# Side-chain changes in a minibinder against an HTH gntR-type domain-containing protein

The target was an HTH gntR-type domain-containing protein.

Target sequence: MQTWDHQLPIYQQLADRLAARLLDGELTEGEPMPSVRALASRYLLNPLTVSRALQALDEDGLLETRRGLGIYVRPGARDRLRQAARERFLHNEWPALRDRLRRLGVTANDLKWEQ

Starting binder sequence: SVVRAMGRIFLLILRALREKGNYKGAREAEEQFADLKKFVEEGIEEGKLTKEIADQMFENFVMNLVYEFKLDDELRDSAIEDFREWLRRQ

Predicted starting complex, target first:
Amino acid sequence: MQTWDHQLPIYQQLADRLAARLLDGELTEGEPMPSVRALASRYLLNPLTVSRALQALDEDGLLETRRGLGIYVRPGARDRLRQAARERFLHNEWPALRDRLRRLGVTANDLKWEQ
Amino acid sequence: SVVRAMGRIFLLILRALREKGNYKGAREAEEQFADLKKFVEEGIEEGKLTKEIADQMFENFVMNLVYEFKLDDELRDSAIEDFREWLRRQ
């Protein structure tokens, strides 16, 4: 089920989904990315939109072009992505979430870590 | 053909951009549609793309253009309904 939030840039949503696949280990460092054609078919998107998403990931230092061979996940990309996402969450998202949890009276005992 | 129907629906979007005076946006949209058209034509010819996938790709394309160029949601809904109505007649 490939659904898109049409109130947000679709190419950025695709980039975020591919980054999540990298974090989850579905995309492996040092291996080729799926082709633009394969991604366009899988995600039901215009190939140009797919190319823009890959460019965004490349600009973030997660991908590299290997001349004549295609686009690859850079070595160390997963660790860099995890570290950046962790810092962003802790600094930009957690304070607001913490305040909301306080207002709702949610404590650590209400939270489930195991699933 | 389904690609010709896509072109007719795309012209509604192109007209809306031109009526707003967004000629740069219209040119960019034409380039995007040309890319999609080529991809769909080649994919169907090669047996690598189903009609159903192509239809959904076009609908996502229309929705993305309306978002990108700040066009009315009414235009998006009308264009998609016109396209789906054409598909039902096939």
């Amino acid at each position: 089920m490939q659904t898109w939030d049409h109130q947000l840039p679709i190419y950025q949503q695709l980039a975020d989904r591919l980054a999540a696949r990298l974090l989850d280990g579905e995309l492996t460092e040092g291996e080729p990315m799926p082709s633009v054609r394969a991604l366009a078919s899988r995600y039901l998107l215009n190939p140009l939109t797919v190319s823009r998403a890959l460019q965004a990931l490349d600009e973030d230092g997660l991908l590299e072009t290997r001349r004549g061979l295609g686009i690859y996940v850079r070595p160390g990309a997963r660790d860099r992505l995890r570290q950046a996402a962790r810092e962003r969450f802790l600094h930009n998202e957690w304070p607001a979430l913490r305040d909301r949890l306080r207002r709702l009276g949610v404590t650590a005992n209400d939270l489930k870590w195991e699933q | 053909s389904v690609v010709r129907a896509m072109g007719r629906i795309f012209l509604l979007i192109l007209r809306a951009l031109r009526e707003k005076g967004n000629y740069k946006g219209a040119r960019e949209a034409e380039e995007q549609f040309a890319d999609l058209k080529k991809f769909v034509e080649e994919g169907i010819e090669e047996g690598k793309l189903t009609k159903e996938i192509a239809d959904q790709m076009f609908e996502n394309f229309v929705m993305n253009l309306v978002y990108e160029f700040k066009l009315d949601d009414e235009l998006r809904d009308s264009a998609i309904e016109d396209f789906r109505e054409w598909l039902r007649r096939q």

All structures and binding outcomes described here were computed, not measured.

## Variant 1: M57L

In the model, M57L appeared to leave the binder better at binding the target than the starting design. Met57, on the binder's third helix, had rested against target Leu44. Leucine kept that contact and also reached target Leu45, while binder Met63 picked up target Ile10. A branched, less flexible hydrophobic side chain probably fitted this pair of loop leucines more snugly. The mutation was carried forward.

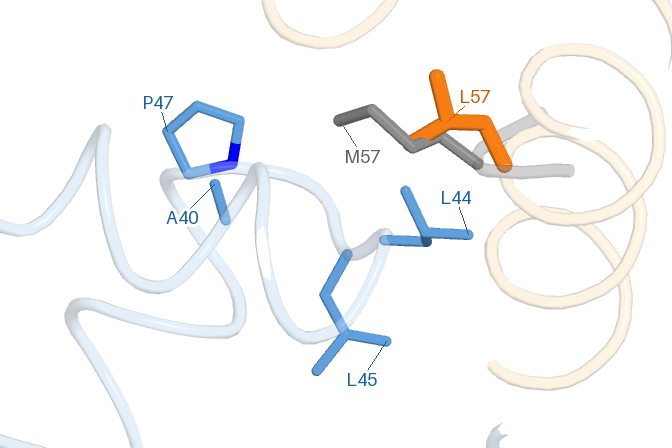
M57L, with the old side chain in gray, the new one in orange, and target Ala40, Leu44, Leu45 and Pro47 in blue. Throughout, dashed lines are the polar contacts of just the one model drawn; the text follows the consensus of the predictions, so the two can differ.

## Variant 2: F39I

Introduced into the best design so far, F39I was predicted to impair binding severely. Phe39, on the binder's second helix, had lain across target Arg37, Ala40, Ser41 and Pro47. With isoleucine there, the binder could not be placed reliably on the target. Isoleucine is hydrophobic too, but it is shorter and branches next to the backbone, so it may have lacked the reach or shape for this patch. Phe39 stayed.

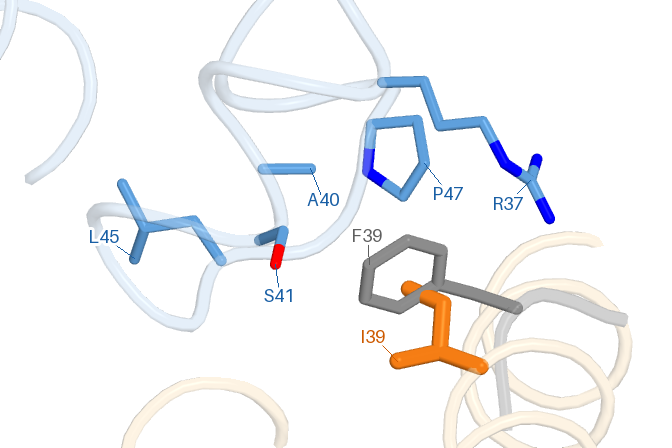
F39I beside target Arg37, Ala40, Ser41, Leu45 and Pro47.

## Variant 3: L36Y

The modeled complex suggested that L36Y loosened binding relative to the best design so far. Both side chains at this second-helix position touched target Asn46, but with tyrosine, binder Asp35 lost its contact with target Pro47, and binder Leu57 lost target Leu45. The larger ring may have nudged the neighboring surfaces apart without finding a new partner of its own. Leu36 was retained.

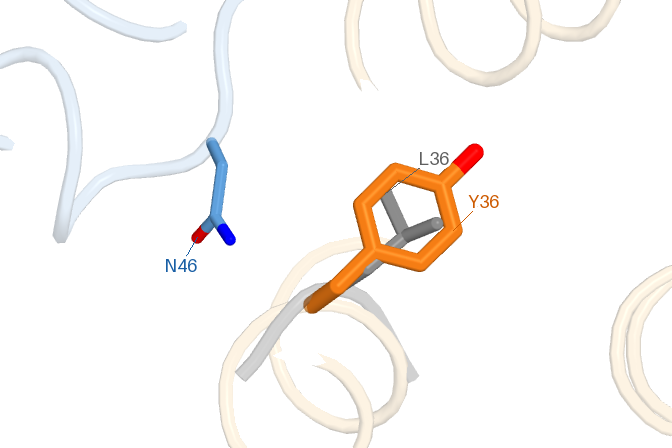
L36Y next to target Asn46.

## Variant 4: N60V

With N60V, the interface was expected to become much weaker. Asn60, on the binder's third helix, had formed a hydrogen bond to the backbone of target Leu44 and leaned against target Leu45. The valine variant gave no dependable bound arrangement. Valine's side chain cannot form hydrogen bonds, so a likely cost was leaving the target's loop backbone without its polar partner. The mutation was dropped.

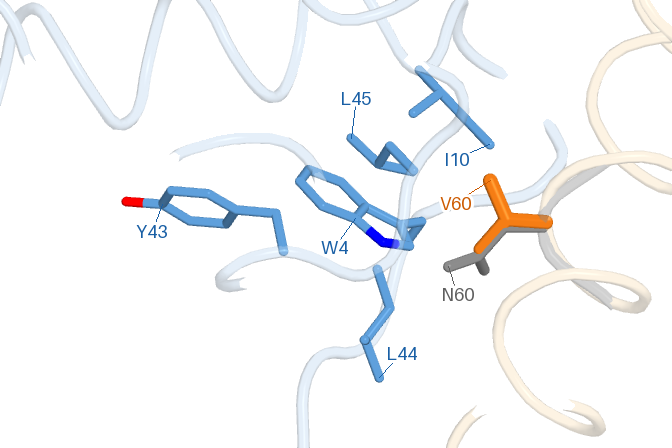
N60V laid onto the earlier design's pose, near target Trp4, Ile10, Tyr43, Leu44 and Leu45.

## Variant 5: N60L

For N60L, the prediction was a large step back from the best design so far. The model could not settle on how this binder sat, so there were no new contacts to compare with those of Asn60 to target Leu44 and Leu45. Leucine resembles asparagine in outline but has no amide, which suggested that filling the space was not enough and that the backbone hydrogen bond mattered. Asn60 stayed.

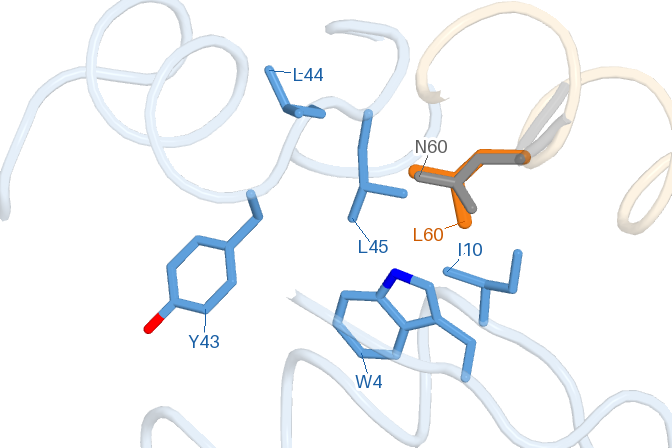
N60L superimposed on the earlier design's pose, with target Trp4, Ile10, Tyr43, Leu44 and Leu45.

## Variant 6: F39M

As modeled, F39M left the binder about as good at binding the target as the best design so far. Of the phenylalanine's target partners, methionine kept Ala40 and gave up Arg37, Ser41 and Pro47, reaching Leu45 instead. Binder Asp35 also lost its contacts with target Pro47 and Leu48, including a hydrogen bond to the Leu48 backbone.

Those losses alone would not suggest an even result. Perhaps a long, flexible, unbranched side chain could bury enough hydrophobic surface to stand in for the ring, where isoleucine could not. With no predicted gain, Phe39 was kept.

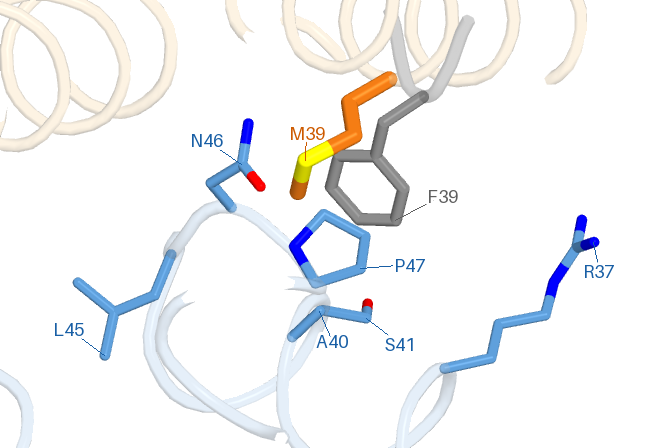
F39M among target Arg37, Ala40, Ser41, Leu45, Asn46 and Pro47.

## Variant 7: F39D

Swapped into the best design so far, F39D sharply reduced predicted binding. The ring that had covered target Arg37, Ala40, Ser41 and Pro47 was gone, and no convincing complex emerged. Aspartate could in principle pair with that arginine, but it is short and costly to strip of water, which probably made it a poor match for the nonpolar alanine and proline. It was not carried forward.

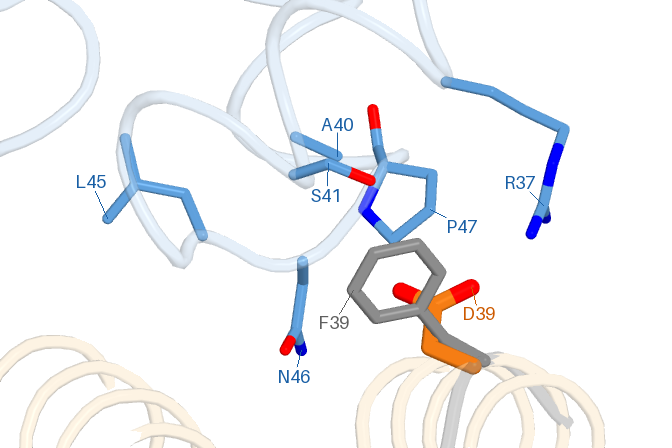
F39D laid onto the earlier design's pose, beside target Arg37, Ala40, Ser41 and Pro47.

## Variant 8: F39W

The model suggested that F39W made binding far looser than in the best design so far. Phenylalanine had fitted against target Arg37, Ala40, Ser41 and Pro47, whereas the tryptophan variant's position on the target was uncertain. Aromatic character was apparently not sufficient, and the fused rings may have been too bulky for the space. Phe39 again remained.

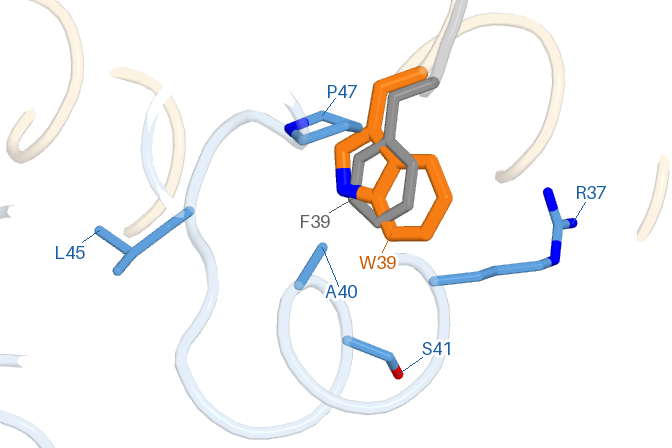
F39W with target Arg37, Ala40, Ser41, Leu45 and Pro47.

## Variant 9: N64E

Under N64E, the interface was predicted to become stronger. Asn64, on the binder's third helix, had only grazed target Ile10, Thr49 and Arg52. Glutamate formed a salt bridge with that arginine, which had also paired with binder Glu68 in the starting design. The extra length and negative charge plausibly turned a marginal contact into a useful one. N64E joined M57L in the best design so far.

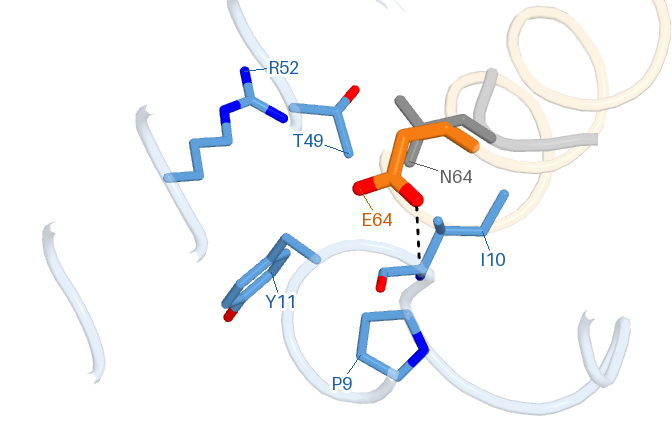
N64E near target Pro9, Ile10, Tyr11, Thr49 and Arg52.

## Variant 10: D35V

D35V came out as a predicted improvement on the best design so far. Asp35, on the binder's second helix, had touched target Asn46, Pro47 and Leu48 and formed a hydrogen bond to the Leu48 backbone. Valine kept only the Pro47 contact, while neighboring binder Leu36 regained contact with target Asn46.

The thinner set of contacts did not explain the gain. One possibility is that burying a carboxylate beside proline and leucine had cost more than its hydrogen bond repaid, a penalty that a small hydrophobic side chain would avoid. D35V was carried forward with M57L and N64E.

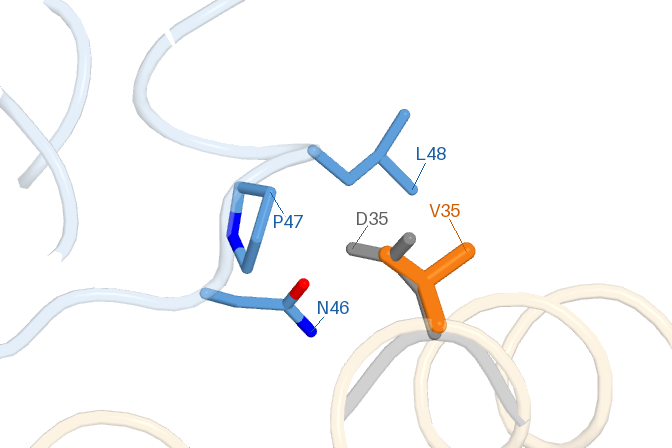
D35V beside target Asn46, Pro47 and Leu48.

## Variant 11: F39T

In the model, F39T appeared to leave the binder much worse at binding the target. Threonine made no consistent contact where phenylalanine had spanned target Arg37, Ala40, Ser41 and Pro47. Along the same helix, binder Gln32 lost both its backbone hydrogen bond to target Asn46 and its contact with target Leu48, and binder Leu36 came away from Asn46.

A new hydrogen bond from binder Gln56 to the backbone of target Gln2 did not make up the difference. Small, polar and branched like isoleucine, threonine probably failed to keep the second helix seated. The mutation was discarded.

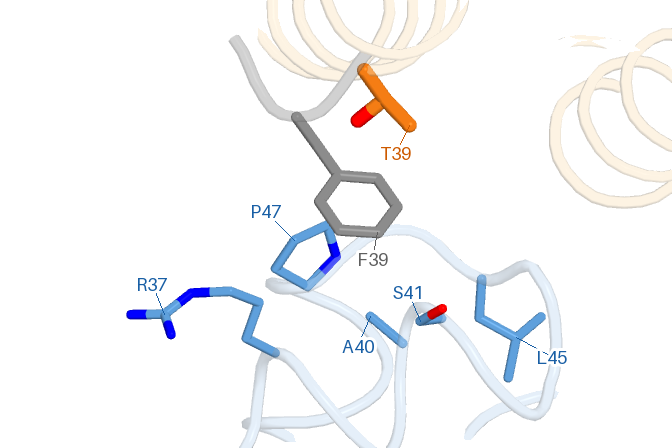
F39T near target Arg37, Ala40, Ser41, Leu45 and Pro47.

## Variant 12: E42F

Placed in the best design so far, E42F did not appreciably alter predicted binding. Glu42, on the binder's second helix, had both lain against target Arg37 and formed a salt bridge with it. Phenylalanine preserved the contact without the charge pair. An aromatic ring can sit favorably against arginine and may have compensated, or the salt bridge may have been worth little to begin with. Glu42 stayed.

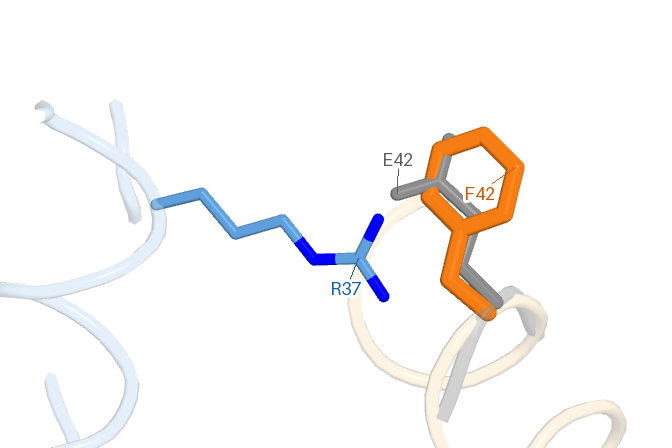
E42F next to target Arg37.

## Variant 13: F61H

The modeled complex suggested that F61H left binding much as it was in the best design so far. Phe61, on the binder's third helix, had only brushed target Asn46, and histidine did the same. With so little of either ring involved, the interface was probably indifferent to a smaller, more polar one. Phe61 was retained.

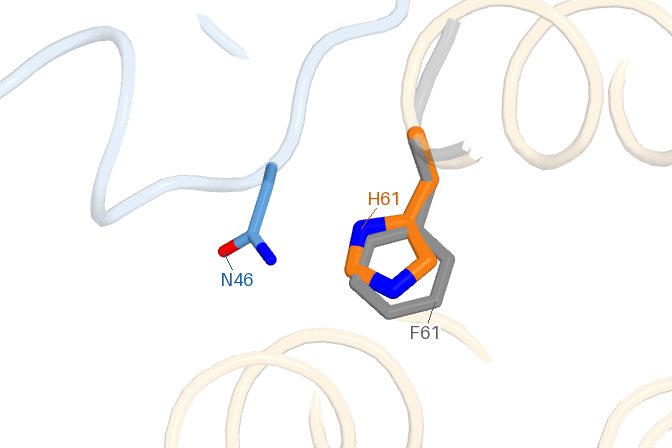
F61H near target Asn46.

## Variant 14: Q32H

With Q32H, the interface was expected to be neither clearly stronger nor weaker. Gln32, on the binder's second helix, had formed a hydrogen bond to target Asn46 through its own backbone and rested against target Leu48. Histidine reproduced both interactions. A main-chain hydrogen bond needs no particular side chain, which likely explained the tolerance. Gln32 was kept.

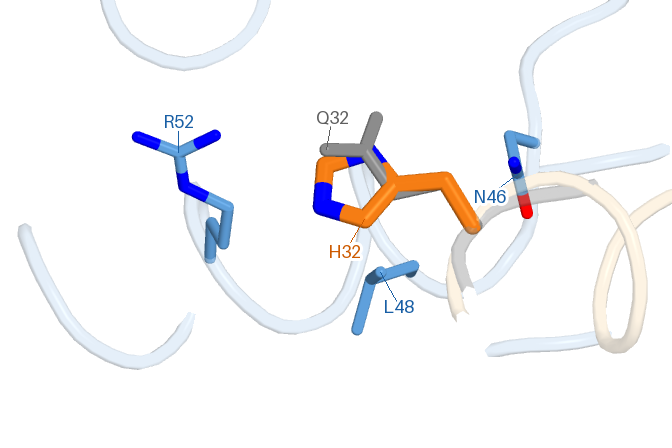
Q32H with target Asn46, Leu48 and Arg52.

## Variant 15: R76K

For R76K, the prediction was essentially no change from the best design so far. Arg76, on the binder's fourth helix, had touched target His6. Lysine held that contact and added a hydrogen bond to the histidine. Both side chains are long and positively charged, and the new bond may simply have replaced one to water. Arg76 stayed.

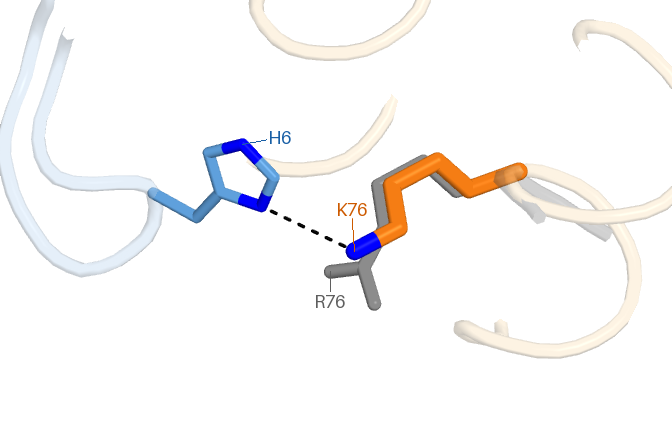
R76K beside target His6.

## Variant 16: N60Y

As modeled, N60Y left the binder far worse at binding the target. Tyrosine still touched target Leu45 but lost asparagine's hydrogen bond to the backbone of target Leu44. It reached instead to target Trp4 and bonded to the backbone of target Gln2, while binder Leu36 lost target Asn46.

Together with the valine and leucine results, this suggested that the site needed a compact side chain bonding to the Leu44 backbone in particular, and that a hydrogen bond elsewhere was no substitute. Asn60 was retained.

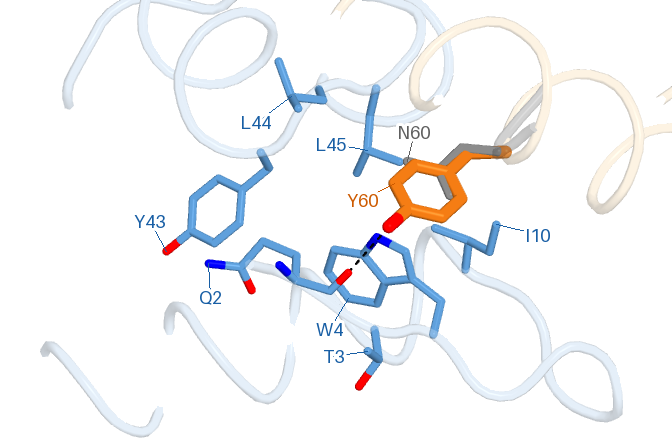
N60Y among target Gln2, Trp4, Ile10, Tyr43, Leu44 and Leu45.

## The final design

The best design overall was D35V+M57L+N64E. It was predicted to bind far better than the starting design, and its interface was modeled with confidence.

Final binder sequence: SVVRAMGRIFLLILRALREKGNYKGAREAEEQFAVLKKFVEEGIEEGKLTKEIADQLFENFVMELVYEFKLDDELRDSAIEDFREWLRRQ

In this complex, binder Glu64 lay against target Ile10 and Thr49 and formed a hydrogen bond to the threonine, leaving the salt bridge with target Arg52 to binder Glu68. The benefit of N64E therefore could not be pinned on a single fixed ion pair.

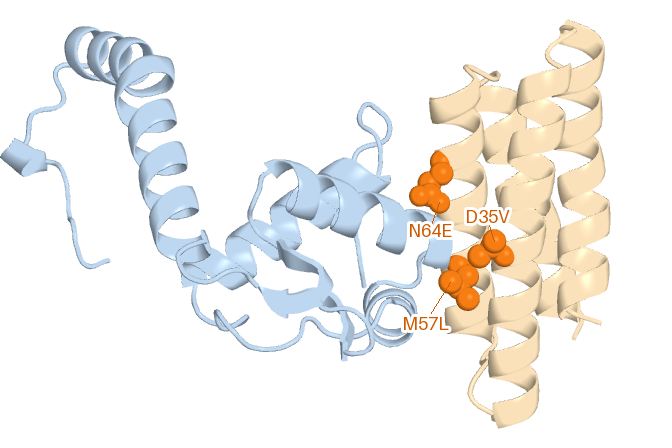
The whole final complex, with the target in pale blue, the binder in pale orange, and the side chains changed by D35V+M57L+N64E as orange spheres.

## What this target wants from a binder

The predictions depended most on binder positions 39 and 60, among those varied. At 39 they favored phenylalanine against target Arg37, Ala40, Ser41 and Pro47. Methionine was tolerated, but the β-branched isoleucine and threonine, charged aspartate and bulky tryptophan were strongly disfavored. At 60 they favored asparagine, hydrogen-bonded to the backbone of target Leu44, over valine, leucine or tyrosine by a wide margin.

Around these anchors, the predictions favored modestly sized hydrophobic residues on the binder: Leu57 against target Leu44 and Leu45, Val35 against target Pro47, and Leu36, rather than the larger tyrosine, beside target Asn46. They also favored glutamate at binder position 64, within reach of target Thr49 and Arg52. Binder positions 32, 42, 61 and 76 each accepted the one substitution tried, without a clear gain.

The final model also set binder Met63 and Tyr67 along the target's N-terminal stretch, binder Ile53 and Gln56 against target Leu44, and binder Glu46 and Glu68 in salt bridges with target Arg37 and Arg52, respectively. These binder positions were never varied, so their side-chain preferences remained untested.